# Shaping a nanobody against a YceI-like protein

The target is the lipid/polyisoprenoid-binding YceI-like domain-containing protein from Polynucleobacter.

Target sequence: MRNNVSFFRKGLVAILAMTLSASLYAVEYSSIDVAKSKITFTTKLMGSKLAGGFGKFSGKVSFNPDEPEKAKASLMIDIASFNAGGEELQEEAKGKDWFSTKLYPNAIFTSDAVKVTGPNSLEIHGSLAIKGKSLPVVIAAKYQTQGKQIIFDASFQLLRLDYGLGAGNWADTSAISNEVPVKVNLVLNQK

Starting nanobody, numbered sequentially along the chain: QVQLVESGGGLVQTGGSLRLSCAASGRTSGLKAMGWFRQAPGKEREFVSSINWSGGTTFYANSVKGRFTISRDNAKNTVYLQMNSLKAEDTAVYYCAATLIKLRSGPNEKYYAYWGQGTQVTVSS

This is the structural model for those sequences.
């Protein structure tokens, strides 16, 4: 007479208590390592290649690799940190024909949607404000995790004339291209 | 959108003088500086002199300092290069150039957006 199966059903409750701790391993990256990050661009000036960047920026980012579509980012770029080869170009860029930095000291990016486009690949939709004009942008990004850091490589094409960057003779696209490729290398620390 | 026309080139003896002119026309309101470059046969084009449109700051190559003088006539949109104490080494095609960038030095050729066709200067002994 062996009929003990009903008395062992209460032992299953103890096993369920051990599975609750596994849900605490979600990883979020939110702290920008500005010293390891950079914003760069390339263009042609009078037919010659010109490279430059912005050395000062800050922002708020929230990225979880398990939920990439929920990512949020905002960046503020100090336009006076513009560097492009020489003092003459940097002074011209601060002027009213270009950035007009006395009136518009910062460029501001704000994300509004993120789409996954493949393995570690994103399409980031947002707005970019430069010189008092805010326009929609779409940014292609790839990322890779390196220990407690995650590295984003992002790119988009800036249409400078849509922002009024380059007035008067500078509107001639043979002097400097309308299309300005921008690269952003953004290093985030784990929260 | 800017045309530059040089004049005043020619043949001159060593120790002589010559005055080059460069007239700018078209959309000239954006010009920040004008100047001169030269190219001798078989040599790279080299900087000679330039002048900022506002403030009148001038720049000279070391090889011409004290012998050449750049000046500007604002009413005529014209720059002049007075060349004194000419040497055989000054023989070249002289090009007028103009830039949309205010200069802090003259030699950066890639800043000059507009170029003339050139005028020949020949210094004979």
């Amino acid at each position: 007479m062996r009929n003990n199966v009903s008395f062992f059903r209460k032992g299953l409750v103890a096993i369920l208590a051990m599975t609750l701790s596994a849900s605490l391993y979600a990883v979020e990256y939110s702290s920008i390592d500005v010293a390891k990050s950079k914003i760069t661009f390339t263009t042609k000036l009078m037919g010659s290649k010109l490279a430059g960047g912005f050395g000062k920026f800050s922002g708020k980012v929230s990225f979880n690799p398990d939920e990439p579509e929920k990512a949020k980012a905002s960046l503020m770029i100090d336009i006076a940190s513009f560097n492009a080869g020489g003092e003459e170009l940097q002074e011209e860029a601060k002027g009213k024909d270009w950035f007009s930095t006395k009136l518009y000291p910062n460029a501001i990016f704000t994300s509004d949607a993120v789409k996954v486009t493949g393995p570690n690949s994103l399409e980031i939709h947002g707005s970019l404000a430069i010189k008092g004009k805010s326009l929609p942008v779409v940014i292609a990004a790839k990322y890779q995790t390196q220990g407690k850091q995650i590295i984003f490589d992002a790119s988009f094409q800036l249409l400078r004339l849509d922002y009024g960057l380059g007035a008067g003779n500078w509107a001639d696209t043979s002097a400097i291209s309308n299309e300005v490729p921008v690269k952003v290398n953004l290093v985030l620390n784990q929260k | 959108q800017v045309q530059l026309v040089e004049s005043g080139g020619g043949l001159v003896q060593t120790g002589g003088s010559l005055r080059l002119s460069c007239a700018a026309s078209g959309r000239t309101s954006g010009l920040k500086a004008m100047g001169w470059f030269r190219q001798a046969p078989g040599k790279e084009r080299e900087f000679v002199s330039s002048i900022n449109w506002s403030g009148g700051t001038t720049f000279y190559a070391n090889s011409v300092k004290g012998r050449f003088t750049i000046s500007r006539d604002n009413a005529k949109n014209t720059v002049y290069l007075q060349m004194n104490s000419l040497k055989a080494e000054d023989t070249a095609v002289y090009y007028c150039a103009a830039t949309l960038i205010k200069l802090r030095s003259g030699p950066n050729e890639k800043y000059y957006a507009y170029w003339g066709q050139g005028t020949q200067v020949t210094v004979s002994s």

All structures and outcomes here come from computed predictions of the interface, not from measurements.

## CDR3 and CDR1 around the target's Asn169 and Trp170

The first step is I101L in CDR3, and by the model it makes the nanobody more likely to bind. Ile101 rests against the target's helical residues Glu88, Leu89 and Trp170. Leu101 keeps these contacts and also reaches the target's Glu92. Leucine is similarly hydrophobic but branches farther from the backbone, which may fit this surface better. The variant becomes the working design.

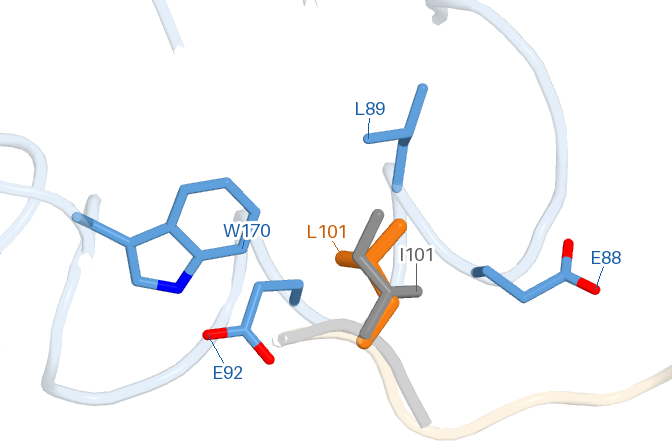
I101L, with the old side chain in gray, the new one in orange, and the target's Glu88, Leu89, Glu92 and Trp170 in blue. The close-ups each come from a single predicted structure, whose polar contacts are dashed; only those that persist from model to model count as bonds in the text.

Next, S29N+G30F+L103F+R104K makes predicted binding far less likely. In the working design, CDR1's Ser29 grazes the target's Asn169, and Gly30 makes a backbone hydrogen bond to it. In CDR3, Leu103 brushes the target's Glu88, while Arg104 lies against both Glu87 and Glu88. The variant cannot be placed reliably. Phenylalanine may crowd the site of Gly30, but no substitution is isolated, and none is kept.

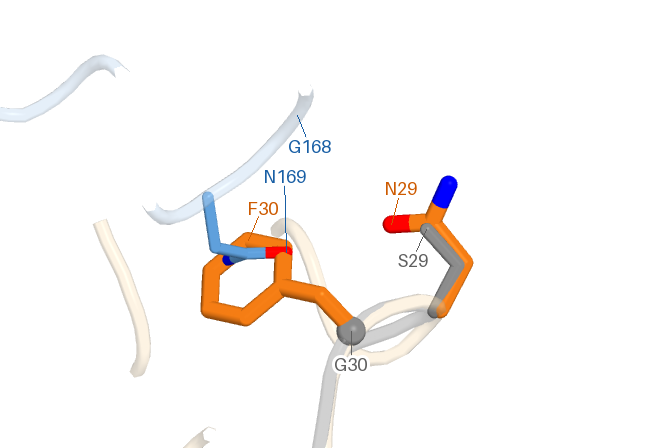
G30F and S29N, laid onto the earlier design's pose beside the target's Gly168 and Asn169.

With L100Y in CDR3, the nanobody is far less likely to bind, by the model. Tyr100 touches the target's Asn169 and Trp170 just as Leu100 does, and the binder's Ser105 gains a hydrogen bond to target Glu88. However, Arg27 and Gly30 in CDR1 lose their backbone hydrogen bonds to Asn169, suggesting that the larger ring disturbs the neighboring loop. Leu100 stays.

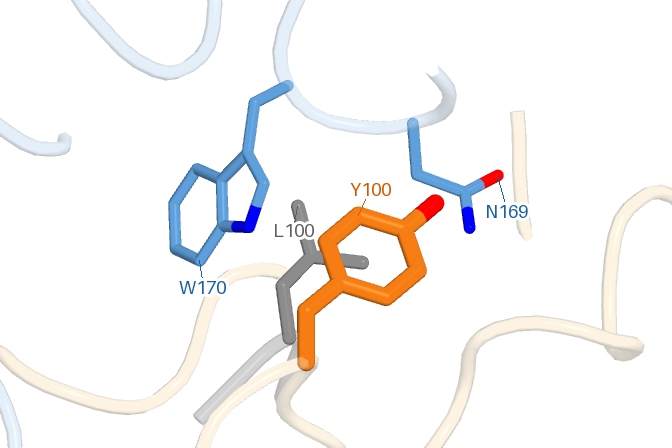
L100Y beside the target's Asn169 and Trp170.

The model rates L100I far less likely to bind. Leucine's packing on the target's Asn169 and Trp170 gives way to an uncertain pose, so no new contacts explain the result. The two side chains are the same size, which points to shape: branching next to the backbone may fit poorly here. The working design is unchanged.

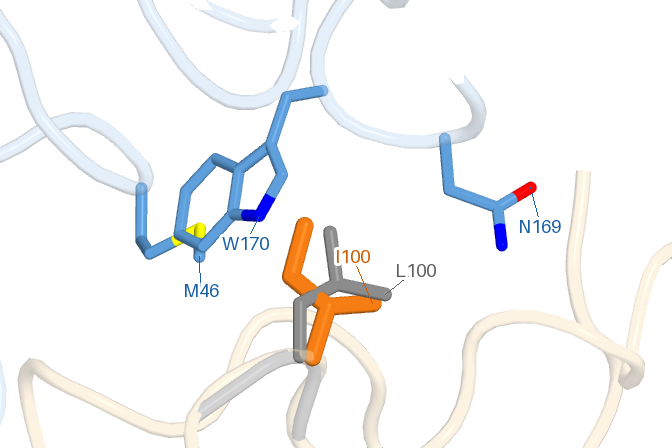
L100I with the target's Met46, Asn169 and Trp170.

## CDR3 between the target's Met46 and Trp170

A113L, near the end of CDR3, yields a design that is more likely to bind, by the model. Ala113 reaches only the target's loop residue Met46, whereas Leu113 spans Met46 and Trp170. The longer hydrophobic side chain plausibly fills space between the methionine and the indole ring, shielding them from water. Leu113 joins Leu101 in the working design.

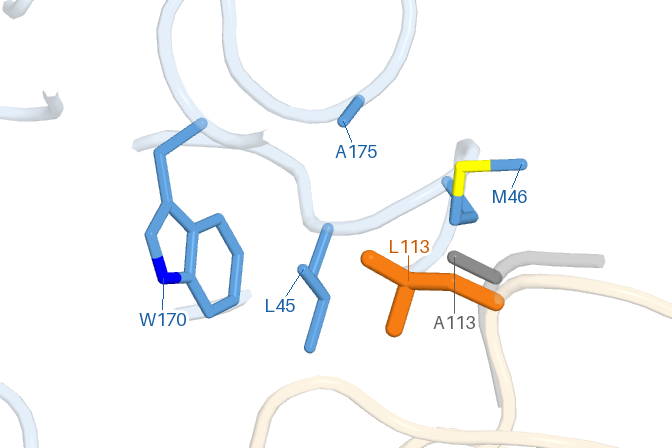
A113L among the target's Leu45, Met46, Trp170 and Ala175.

After L100P, predicted binding is about as likely as before. Proline preserves leucine's contacts with the target's Asn169 and Trp170. Elsewhere, the binder's Ser105 gains a backbone hydrogen bond to target Glu88, and its Tyr111 and Leu113 settle against target Leu45 and Ala175, respectively. The binder's Gly30 loses its bond to Asn169, so gains and losses may cancel. The working design keeps Leu100.

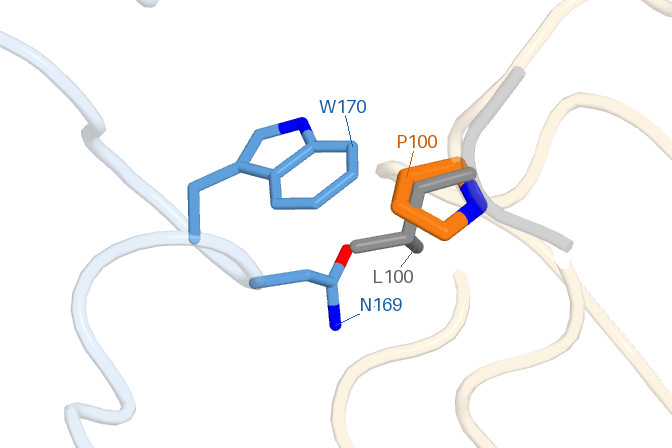
L100P against the target's Asn169 and Trp170.

The CDR3 substitution K110Y leaves the nanobody less likely to bind in the model. Lys110 only skims the target's strand residues Leu45 and Ser48, and Tyr110 does little more, adding a light touch on Met46. The binder's Tyr111 gains a hydrogen bond to target Glu88, and Leu113 reaches target Ala175. These contacts do not explain the decline, and the variant is set aside.

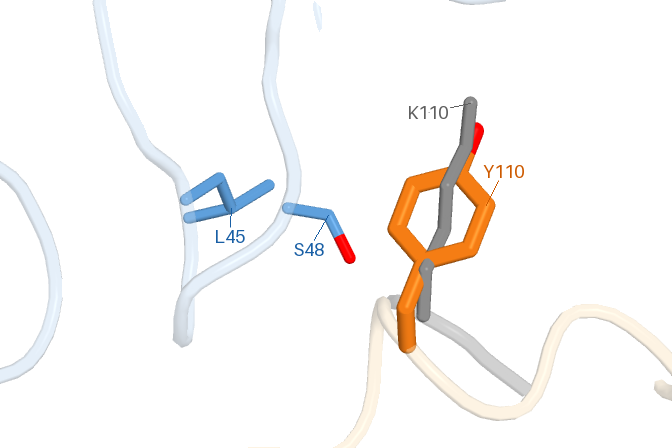
K110Y near the target's Leu45 and Ser48.

The following step, T57S+L100P+S105G+K110Y, makes binding more likely, by the model. Pro100 holds leucine's place on the target's Asn169 and Trp170, and Tyr110 now lies firmly against target Met46 and Ser48. The binder's Tyr111 gains packing on target Leu45, and Leu113 on target Asn169 and Ala175. Meanwhile CDR1 loosens: Arg27 stops packing on the target's Gly168 and Asn169, and Gly30 loses its hydrogen bond.

Before and after, position 57 in CDR2 has no lasting target contact, and position 105 in CDR3 only grazes Glu88. Since neither L100P nor K110Y helps alone, the substitutions may cooperate, perhaps with flexible Gly105 letting the loop resettle. No single one can take the credit, and all four enter the working design.

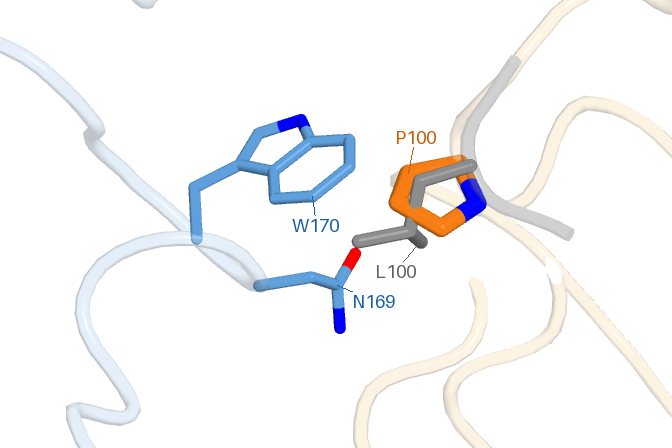
L100P, one of this step's substitutions, with the target's Asn169 and Trp170.

G30A+Y112P+L113F+Y114A gives a variant that the model finds far less likely to bind. Beforehand, the binder's Gly30 and Tyr112 make only glancing contacts, but Leu113 nestles among the target's Met46, Asn169, Trp170 and Ala175. The binder's Tyr114 both packs against Asn169 and hydrogen-bonds to it. No dependable pose emerges afterward. Alanine cannot replace tyrosine's ring or hydroxyl, phenylalanine may be too bulky, and proline may bend the loop, but these effects cannot be separated. The set is dropped.

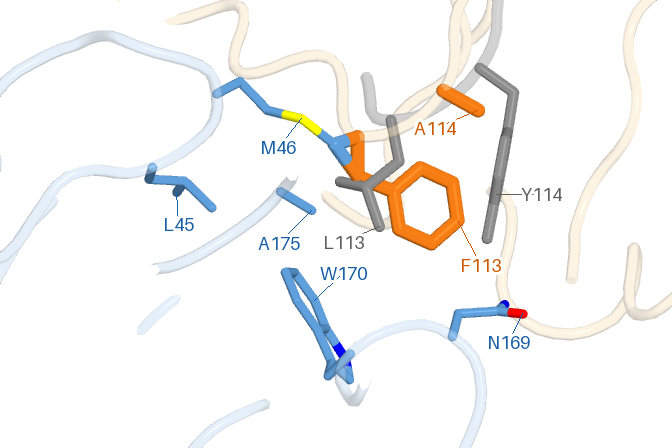
L113F and Y114A with the target's Leu45, Met46, Asn169, Trp170 and Ala175.

With P100L+L101I+Y110L+L113A, modelled binding becomes far less likely. Position 100 keeps its partners, while Ile101 trades the target's Glu92 for Glu88. Leu110 meets target Leu45 instead of Met46 and Ser48, and Ala113 retains only Met46. The binder's Tyr111 and Tyr114 also lose packing, although its Arg27 recovers contact with target Gly168 and Asn169. The result is consistent with undoing I101L and A113L, each favorable alone, and the working design stands.

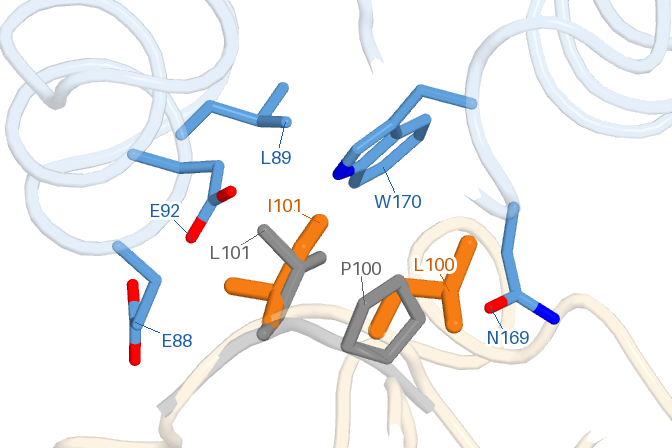
L101I and P100L with the target's Glu88, Leu89, Glu92, Asn169 and Trp170.

## CDR1 and CDR3 near the target's Gly168, Ser48 and Glu88

R27M in CDR1 leaves the nanobody about equally likely to bind, by the model. Met27 keeps arginine's backbone hydrogen bond to the target's Asn169 and adds packing on Gly168. A bond made through the backbone need not depend on the side chain, which may explain the tolerance. Arg27 is retained.

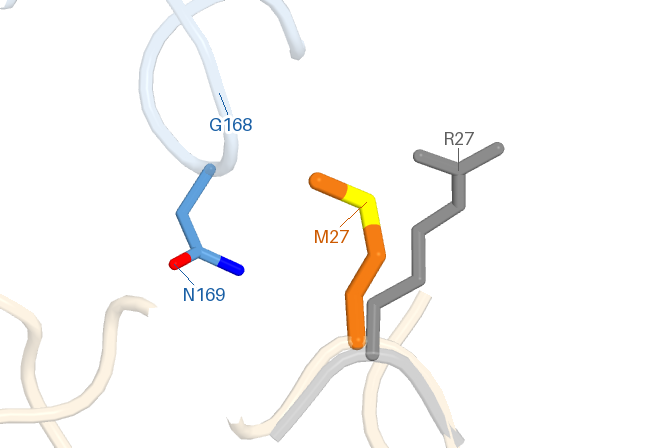
R27M beside the target's Gly168 and Asn169.

Y110T makes no clear difference to the predicted likelihood of binding. Thr110 keeps tyrosine's contact with the target's Ser48 but not Met46, and the binder's Leu113 slips away from target Asn169. An aromatic ring therefore seems dispensable at position 110, although Tyr110 remains in the working design.

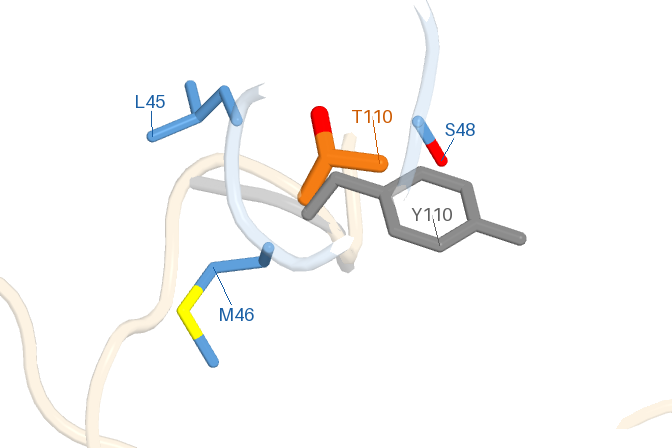
Y110T near the target's Leu45, Met46 and Ser48.

The model judges L31I+K102Q+L103I+G105A less likely to bind. With either side chain, binder position 31 only brushes the target's Asn169, and positions 102 and 103 only brush its Glu88. Ala105 turns glycine's light touch on Glu88 into a backbone hydrogen bond. The binder's Leu101, Arg104 and Tyr111 gain contacts with target Glu88, Glu91 and Gly86, respectively, while Leu113 loses Asn169. The contacts offer no clear explanation, though losing glycine's flexibility might strain the loop. None of these substitutions is carried forward.

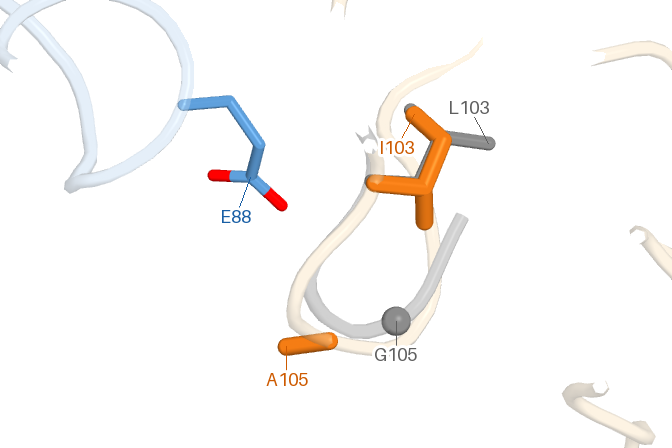
G105A and L103I beside the target's Glu88.

## CDR3 facing the target's Trp170 and nearby strands

P100H makes the design far less likely to bind, by the model. Pro100 sits against the target's Asn169 and Trp170, whereas the histidine variant has no trustworthy placement. Together with the earlier tyrosine result, this suggests that the site accommodates aromatic rings poorly. Pro100 stays.

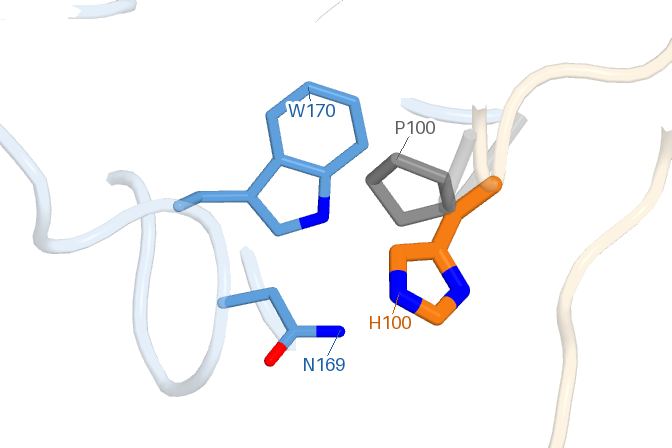
P100H with the target's Asn169 and Trp170.

For P100D+G105R+Y110R+L113A, the prediction is that binding is far less likely. In the working design, Pro100 and Leu113 both meet the target's Trp170, Tyr110 covers target Met46 and Ser48, and Gly105 skims target Glu88. The variant's pose is too uncertain to read. Burying charges against nonpolar groups is generally costly, and alanine lacks leucine's reach, so several substitutions may contribute. The set is not adopted.

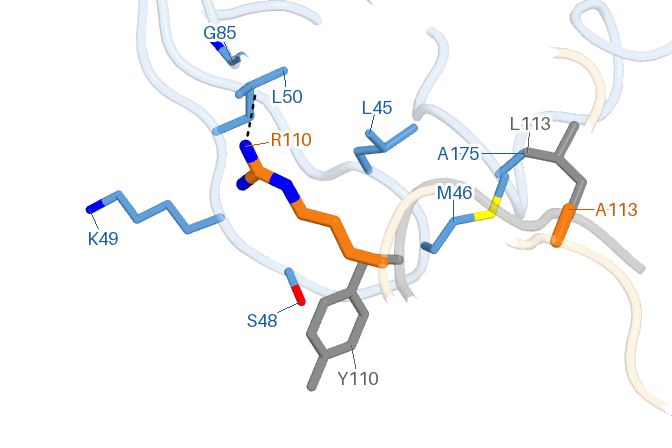
L113A and Y110R with the target's Leu45, Met46, Ser48, Lys49, Leu50, Gly85 and Ala175.

## The interface as a whole

The best design overall carries T57S+L100P+I101L+S105G+K110Y+A113L. By the model, it is far more likely to bind than the starting nanobody, and its interface is confidently predicted.

Final sequence: QVQLVESGGGLVQTGGSLRLSCAASGRTSGLKAMGWFRQAPGKEREFVSSINWSGGSTFYANSVKGRFTISRDNAKNTVYLQMNSLKAEDTAVYYCAATPLKLRGGPNEYYYLYWGQGTQVTVSS

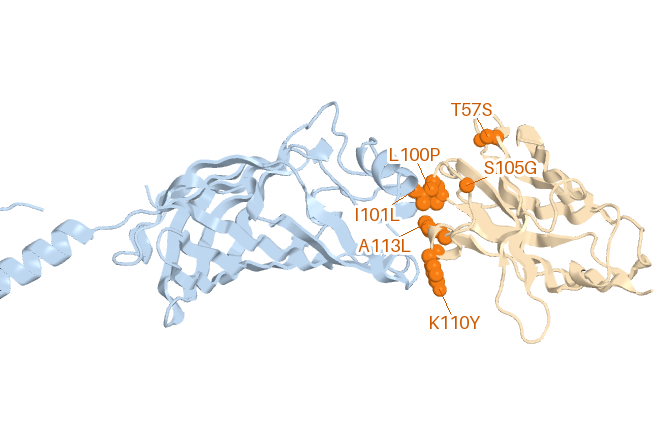
The final complex, with the target in pale blue, the binder in pale orange, and side chains that differ from the start as orange spheres.

The predictions favor a CDR3 that fits nonpolar side chains around the target's Trp170. The clearest evidence supports leucine at binder position 101, which also reaches target Leu89 and Glu92, and leucine at 113, which bridges to target Met46. Position 100 accepts proline or leucine. The binder's Tyr111 extends the packing across target Leu45, Glu88 and Leu89, while position 110 takes tyrosine or threonine in the final loop.

Polar contacts surround this patch, although their individual contributions are not isolated. The binder's Lys32 and Arg104 form salt bridges with target Glu92 and Glu87, respectively. Its Tyr114 and position 27, as arginine or methionine, hydrogen-bond to target Asn169.

The predictions disfavor tyrosine, histidine and isoleucine at position 100, as well as combinations that shrink Leu113 or Tyr114 or bring charges onto the nonpolar patch. They also favor judging the loop as a whole, because added contacts alone do not ensure a better predicted fit.